# Minibinder replacements against proteasome lid subunit RPN8/RPN11

The starting design was an 80-residue minibinder that lay mainly with its third helix against proteasome lid subunit RPN8/RPN11 from Cyclobacteriaceae (the sequence may be one domain of it). No binding was measured; every structure and effect here is a prediction.

Target: MKIIFSKTLLDEILGQVEFVNEESCGFLFGTIQIQSKRISDFIKAENINRENKKIRFEIAPKDYFKAEDLALEKGWRLLGVYHTHLDSPPFPSKTDLKFAFEEFSYIIISLNNQKFSSLKSWTLNRKREFIEEEIEITAN

Starting design: MSEETKAKIAPLEAYIQKILDQINNLPDSSFTEEQLEELRARYEEAKSTGDKTLIRRYQYVVPYLENILEELEREEAAAQ

Backbone model:
């Protein structure tokens, strides 16, 4: 699966997540083709993790429901979730696996000293193992 | 989304909000293992229908509530 992600949209997300001292997260919306997902928009979500928001994130079911409703209203699909890792690489953790859903793309944005370093996209196979998805960043 | 699916989703969302209100407004053990097991049974029923939209709603809910129950059990143990 290839994830098509505009530079403009990435920069908008980065503007909301850089310099934040906790894991940020949000929803990704767009369209699905046979071999690709095109991200058309995002919304930031509240990280409600009660244990340690510096290394974990959680999104409340009500916010997933709102995201599904928004996708339907706009004629989009809820494609997945993005979240940030603070001073660690963009690889999914055991906690990320615990709450991961099939068919979702999980974009992990690595921040070093609160600034963008790298990103990767992941999806679950049927064995609940994360597999990397190719990301194509477009000019607009 | 079908009107049948919408009619099933609204009660589920209300049920979740009721559980959350219980947790926030009642200091002890308002959310129970029995309530979680009932929700899991409804999830299995949803799976048998093949209704992907309904199934995804339960998928958002079940792990979240499992984690809350684990946290409540830890807090109870720590208070002893």
């Amino acid at each position: 699966m290839k994830i098509i992600f505009s530079k403009t949209l990435l920069d908008e997300i980065l503007g909301q997540v850089e310099f934040v001292n906790e894991e940020s997260c949000g929803f990704l919306f767009g369209t699905i083709q046979i071999q690709s997902k095109r991200i058309s928009d995002f919304i930031k979500a509240e990280n409600i993790n009660r244990e340690n928001k510096k290394i974990r994130f959680e999104i409340a079911p009500k916010d997933y429901f709102k995201a599904e409703d928004l996708a339907l209203e706009k004629g989009w699909r809820l494609l997945g979730v993005y979240h940030t890792h603070l001073d660690s690489p963009p690889f999914p953790s055991k906690t990320d696996l615990k709450f991961a859903f099939e068919e979702f793309s999980y974009i992990i944005i690595s921040l070093n000293n609160q600034k963008f370093s790298s990103l990767k996209s992941w999806t679950l196979n049927r064995k609940r193992e994360f597999i990397e998805e190719e990301i194509e960043i477009t000019a607009n | 989304m079908s009107e049948e699916t919408k009619a099933k989703i609204a009660p589920l969302e209300a049920y979740i909000q009721k559980i959350l209100d219980q947790i926030n407004n009642l200091p002890d053990s308002s959310f129970t293992e029995e309530q979680l097991e009932e929700l899991r049974a409804r999830y299995e029923e949803a799976k048998s229908t093949g209704d992907k939209t309904l199934i995804r709603r339960y998928q958002y809910v079940v792990p979240y509530l499992e984690n809350i129950l684990e946290e409540l059990e830890r807090e109870e143990a720590a208070a002893q």

Binder Y60, V61 and Y64 covered a hydrophobic patch that included target I48, P61, Y64, F65 and F101, and the binder's first helix also reached target F65. Salt bridges flanked this patch. Each design was compared with the best one so far, called the template.

## 1. Positions 59 and 74

Replacing Q with S at position 59 and R with A at position 74 was predicted to be neutral. The smaller serine still touched target F101, while alanine gave up the salt bridge to target E51. That bridge appeared dispensable in this pairing, and the template stayed.

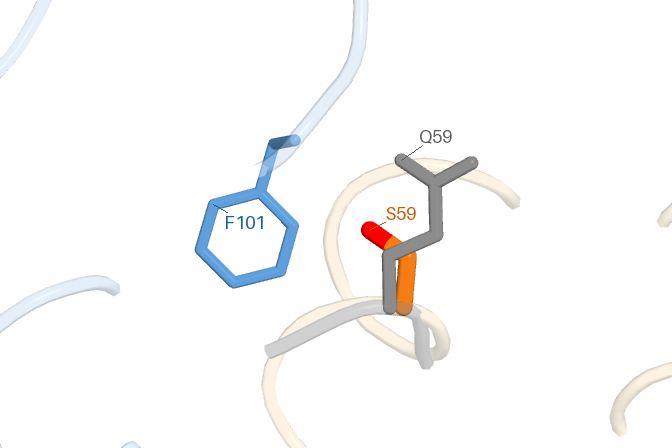
Q to S at binder position 59 beside target F101, with the old side chain gray, the new one orange and target residues blue. Dashes in these pictures mark polar contacts in a single prediction; some don't hold up in repeat predictions, and the text doesn't count them.

## 2. Positions 61 and 64

With V to L at position 61 and Y to I at position 64, the modelled interface deteriorated severely. Valine had rested on target P61 and F65, and tyrosine on target I48 and P61. The variant could not be placed reliably, suggesting that shape mattered here as well as hydrophobicity.

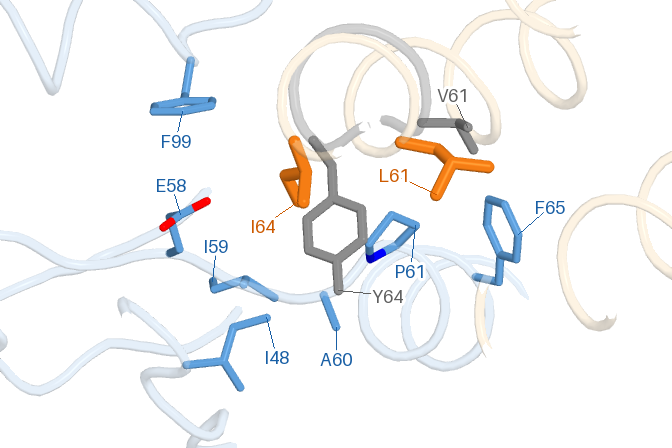
V to L at 61 and Y to I at 64, overlaid on the earlier pose near target I48, P61 and F65.

## 3. Positions 57 and 63

R to F at position 57 with P to R at position 63 left predicted affinity about level. Phenylalanine lost the salt bridge to target D69 but lay against target Y64 and F65. Arginine at 63 left target F99 and approached the like-charged target R128. Gains and losses may have cancelled, and neither replacement was kept.

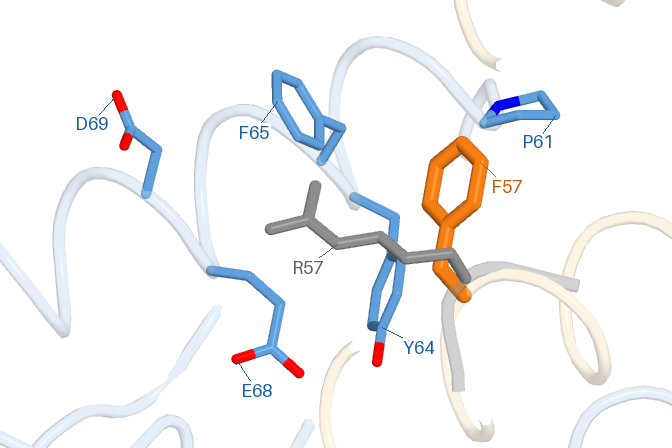
R to F at 57, with target Y64, F65, E68 and D69.

## 4. Positions 24 and 28

N to D at position 24 and D to E at position 28 increased predicted affinity. Neither original residue had a persistent target contact. D24 now grazed target K62, and the longer E28, in a binder loop, formed a salt bridge with target R50. Acids plausibly suited this basic rim, though their contributions were not separated. This design became the template.

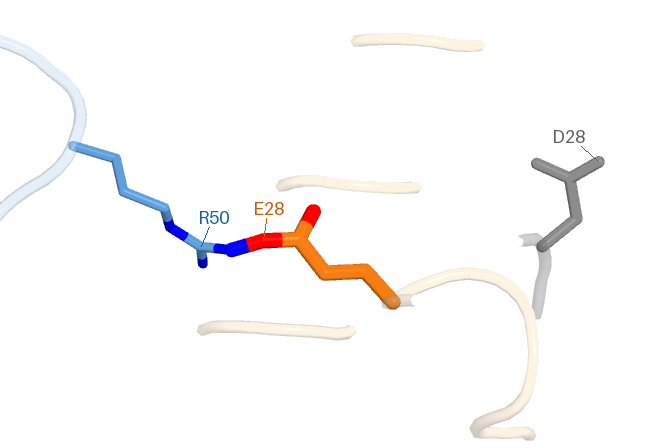
D to E at 28 near target R50, with the old binder overlaid on the new pose.

## 5. Positions 19 and 57

The design with I to V at position 19 and R to F at position 57 was far inferior by the score. Neither residue at 19 engaged the target, and both at 57 touched target F65. Elsewhere, binder L20 lost target F65 and binder P63 lost target F101, hinting at a disturbed fit.

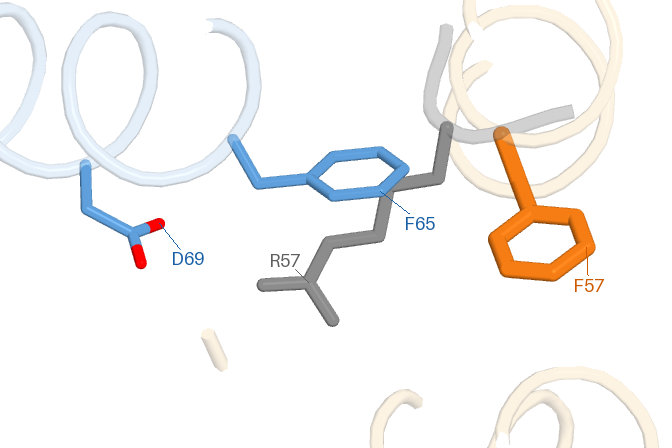
R to F at 57, with target F65 and D69.

## 6. Positions 20 and 64

L to W at position 20 plus Y to L at position 64 was predicted to impair binding greatly. Tryptophan left target F65 for target I48, A60 and P61, while leucine at 64 kept target P61 but lost I48. The bulky indole may have intruded where the tyrosine had fitted, although either replacement could have been responsible.

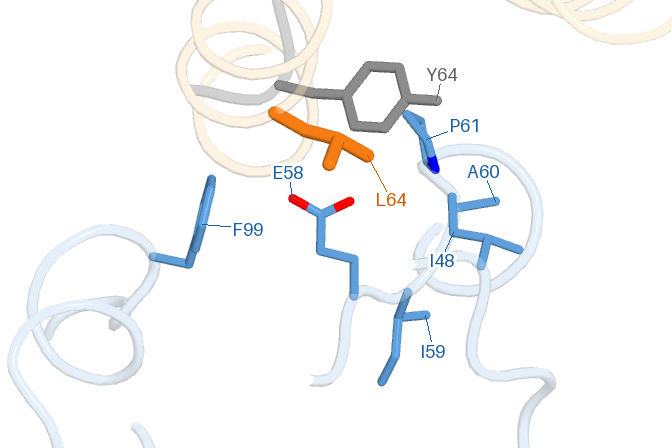
Y to L at 64, with target I48, E58, A60 and P61.

## 7. Positions 59 and 67

Predicted affinity decreased with Q to A at position 59 and N to E at position 67. Alanine still touched target F101. Asparagine had hydrogen-bonded to both target E58 and K98; glutamate paired with K98 but brought negative charge near target E51 and E58. A neutral amide probably suited these mixed charges better.

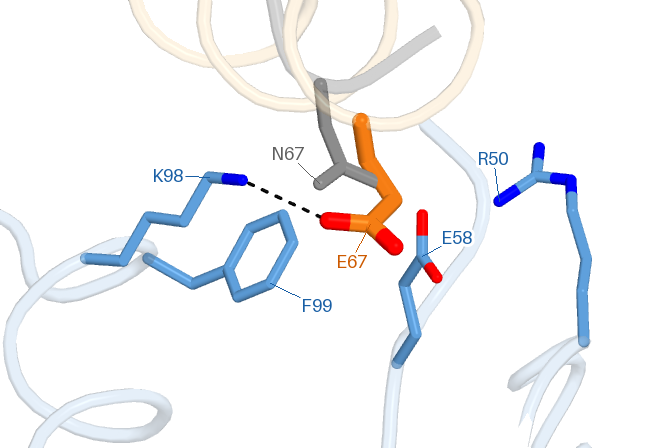
N to E at 67, with target R50, E58, K98 and F99.

## 8. Position 56

On its own, R to Y at position 56 was predicted to be deleterious. Tyrosine still lay against target E68 but could not reproduce arginine's salt bridge to it. That loss apparently outweighed any relief from removing a positive charge near target R77.

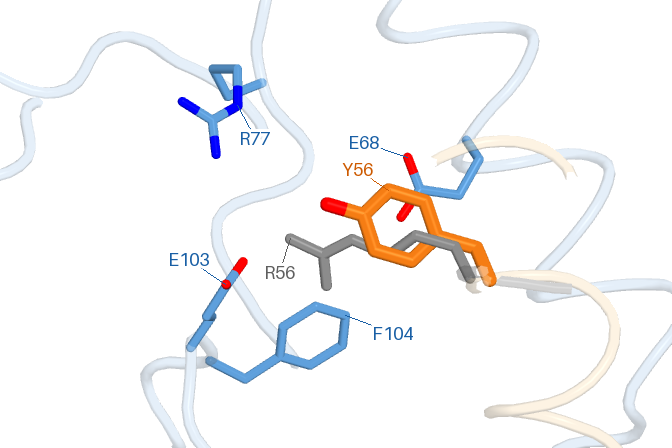
R to Y at 56, with target E68, R77, E103 and F104.

## 9. Position 60

Y to H at position 60 made the modelled interface deteriorate sharply. Histidine retained the hydrogen bond to target E68 and the contacts with target Y64, F65, F101 and F104, though it no longer packed against E68. Its smaller, more polar ring probably filled this aromatic site less well.

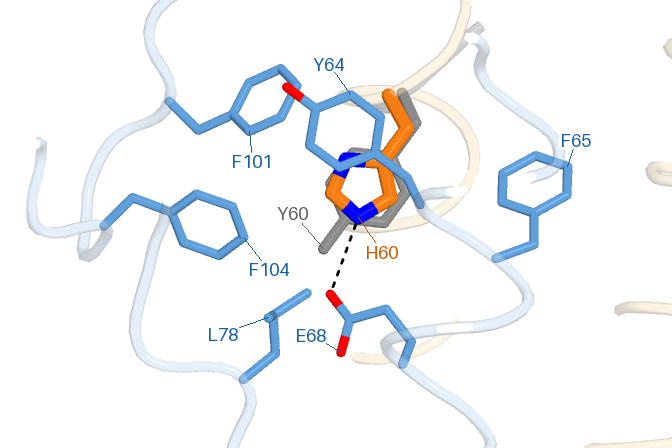
Y to H at 60, with target Y64, F65, E68, F101 and F104.

## 10. Positions 20 and 60

Combining L to Q at position 20 with Y to D at position 60 was predicted to be strongly deleterious. No dependable binding arrangement emerged. Both original residues had touched target F65, and aspartate would have put a charge among aromatic rings and near target E68, a likely poor match.

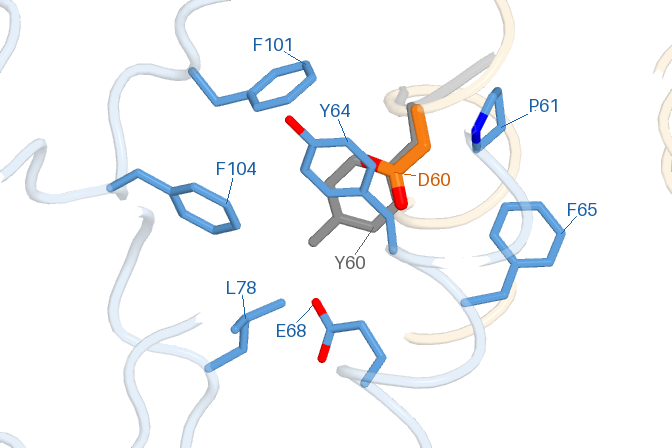
Y to D at 60, overlaid on the earlier pose near target Y64, F65, E68 and F101.

## 11. Position 57

R to F at position 57, this time alone, greatly decreased predicted affinity. It therefore sufficed for a loss like that of design 5. Contact with target F65 persisted, while binder L20 and P63 again lost target F65 and F101. The contacts did not fully explain the drop, or why the replacement was tolerated in design 3, with another template and an accompanying change.

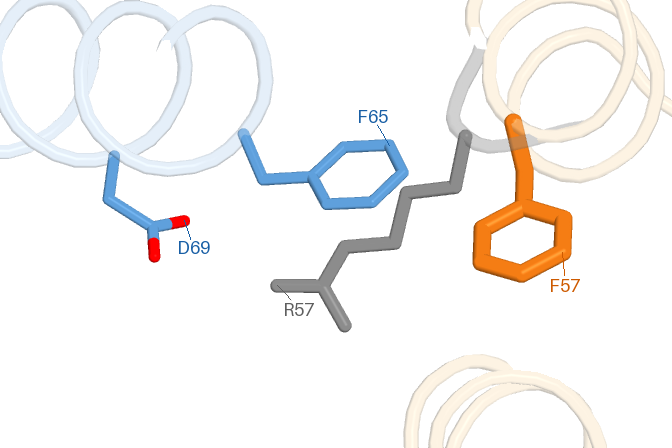
R to F at 57, beside target F65 and D69.

## 12. Positions 28 and 57

E to Q at position 28 with R to L at position 57 was much inferior by the score. Glutamine lost the salt bridge to target R50, and leucine, like phenylalanine, still touched target F65. This template seemed to disfavor hydrophobic residues at 57, but the lost bridge may also have contributed.

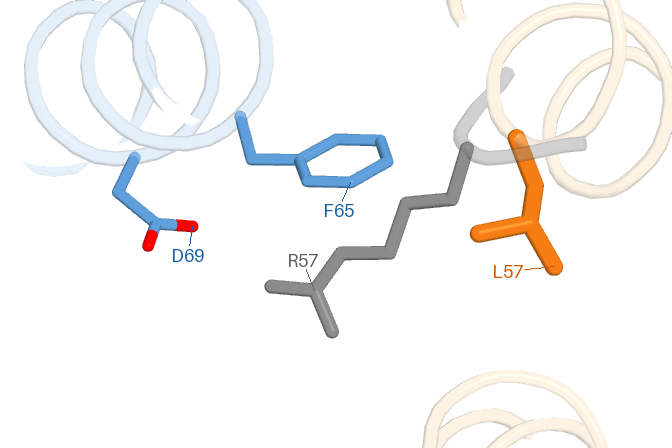
R to L at 57, with target F65 and D69.

## 13. Positions 53 and 68

T to R at position 53 and I to K at position 68 were predicted to improve binding. Threonine had made no lasting contact, and isoleucine had only brushed target R50. Now R53 formed a salt bridge with target D69, and K68 with target E58; binder D24 also paired with target K62. These complementary charges likely outweighed binder Y60's lost contacts with target F65 and E68. The design became the template.

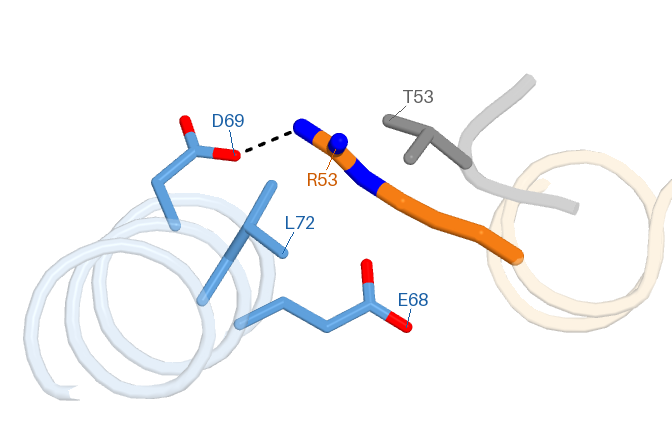
T to R at 53, with target E68, D69 and L72.

## 14. Positions 56 and 71

The modelled interface deteriorated after R to Q at position 56 and E to A at position 71. Glutamine hydrogen-bonded to target E68 but lacked arginine's salt bridge to target E103, and alanine lost the bridge to target R50. The binder also shifted, so the cost could not be assigned to either replacement.

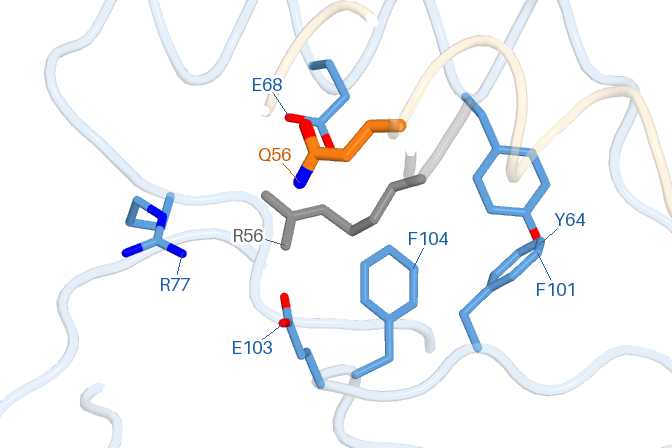
R to Q at 56, with target E68, R77 and E103.

## 15. Positions 53 and 71

R to S at position 53 together with E to R at position 71 was about equal by the score. The salt bridges to target D69 and R50 disappeared, and R71 sat near the like-charged R50. Binder E28 regained a bridge to target R50, perhaps compensating. The template was unchanged.

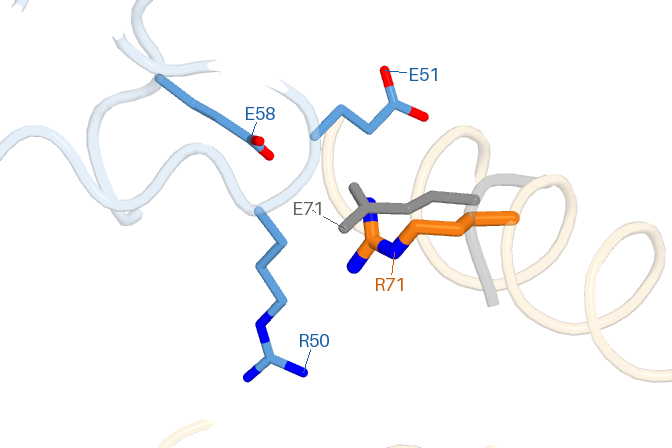
E to R at 71, with target R50, E51 and E58.

## 16. Position 71

E to K at position 71 alone was predicted to impair binding. Lysine touched target E51 but lost the salt bridge to target R50, and binder D24 lost its bridge to target K62. Since arginine was tolerated in design 15, charge reversal alone was an incomplete explanation; the surrounding adjustments probably mattered.

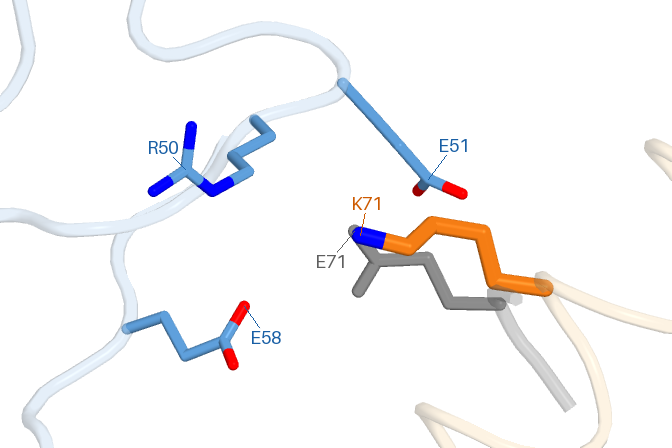
E to K at 71, with target R50, E51 and E58.

## 17. Positions 16 and 52

I to K at position 16 and K to Y at position 52 lowered predicted affinity sharply. K16 stayed on target F65 and gained a salt bridge to target D69. Y52 lay against target R77 instead of pairing with target E103, which binder R56 also lost. The new bridge apparently could not offset losses such as these.

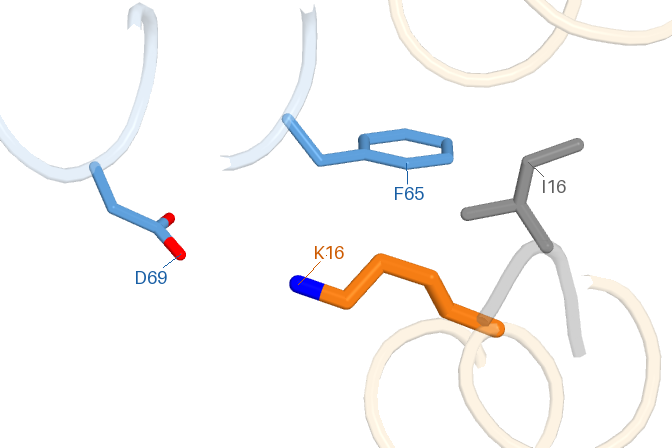
I to K at 16 near target F65 and D69, with the old binder overlaid on the new pose.

## 18. Positions 53 and 56

The design carrying R to V at position 53 and R to K at position 56 was inferior by the score. Valine lost target D69 and only skimmed target L72, while lysine preserved the bridge to target E103. The binder moved, and its L20 left target P61, K62 and F65, which may explain the decline.

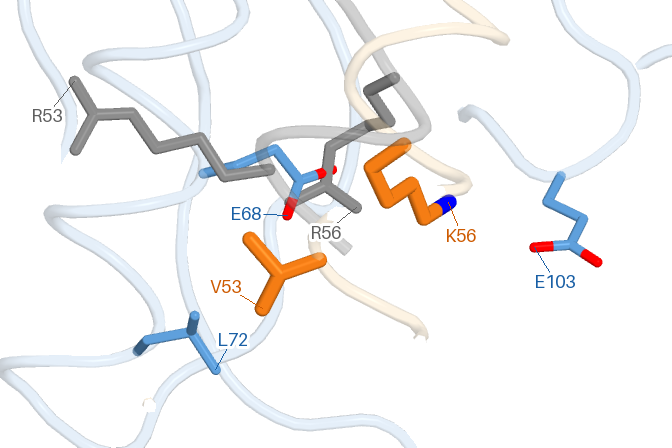
R to V at 53 and R to K at 56 near target E68, L72 and E103, with the old binder overlaid on the new pose.

## 19. Position 63

P to T at position 63 was predicted to be beneficial. Threonine kept proline's contact with target F99 and added target K98. Binder Y64 gained target I48, N67 hydrogen-bonded to target E58, and E70 paired with target K98. Removing a proline from the third helix may have let this stretch settle better. The replacement was kept.

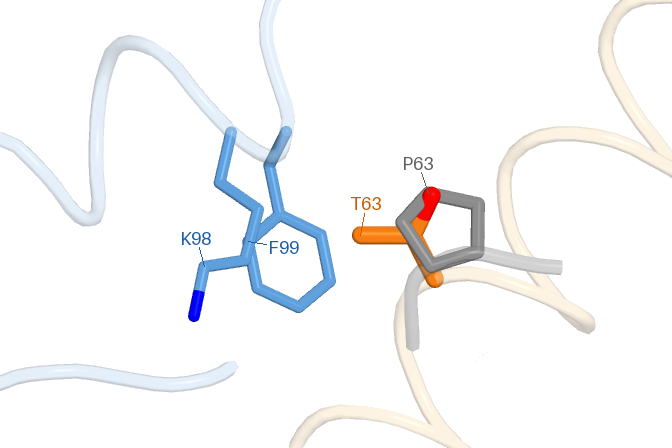
P to T at 63, with target K98 and F99.

## What the target favored

Design 19 was the best overall, far superior to the start by the score, with a confidently modelled interface. It carried D24, E28, R53, T63 and K68.

Final design: MSEETKAKIAPLEAYIQKILDQIDNLPESSFTEEQLEELRARYEEAKSTGDKRLIRRYQYVVTYLENKLEELEREEAAAQ

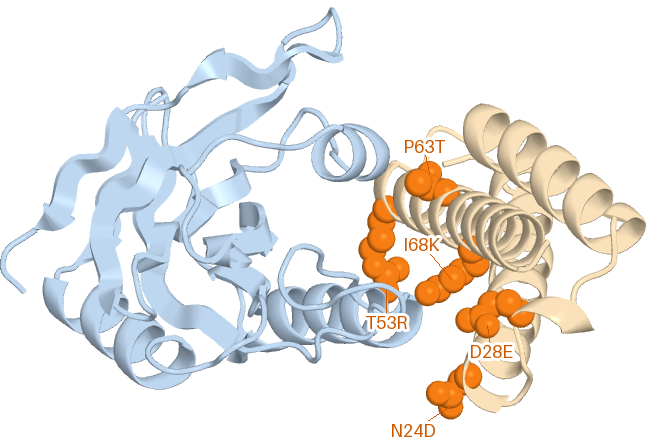
The final complex, with the target pale blue, the binder pale orange and side chains that differ from the start as orange spheres.

The predictions favored a closely fitted hydrophobic center: a large aromatic at binder position 60, with I16, L20, V61 and Y64 around target I48, P61 and F65. Only Y60 was tested alone among these. Beside target K98 and F99, they preferred threonine to proline at binder position 63 and appeared to favor a neutral amide at 67.

Around that center, they favored complementary charges. Binder K52, R53, R56 and R57 faced target E68, D69 and E103, and binder K68 met target E58. Binder D24, E70 and E71 paired with target K62, K98 and R50, respectively. Not every bridge seemed necessary: binder R74 and R53 were each replaced in neutral pairs, and E28 had no final contact.

The changes to avoid, by these predictions, were smaller polar residues at binder position 60, loss of the tyrosine at 64 or arginine at 56, lysine at 71 and, in most settings tried, hydrophobic residues at 57.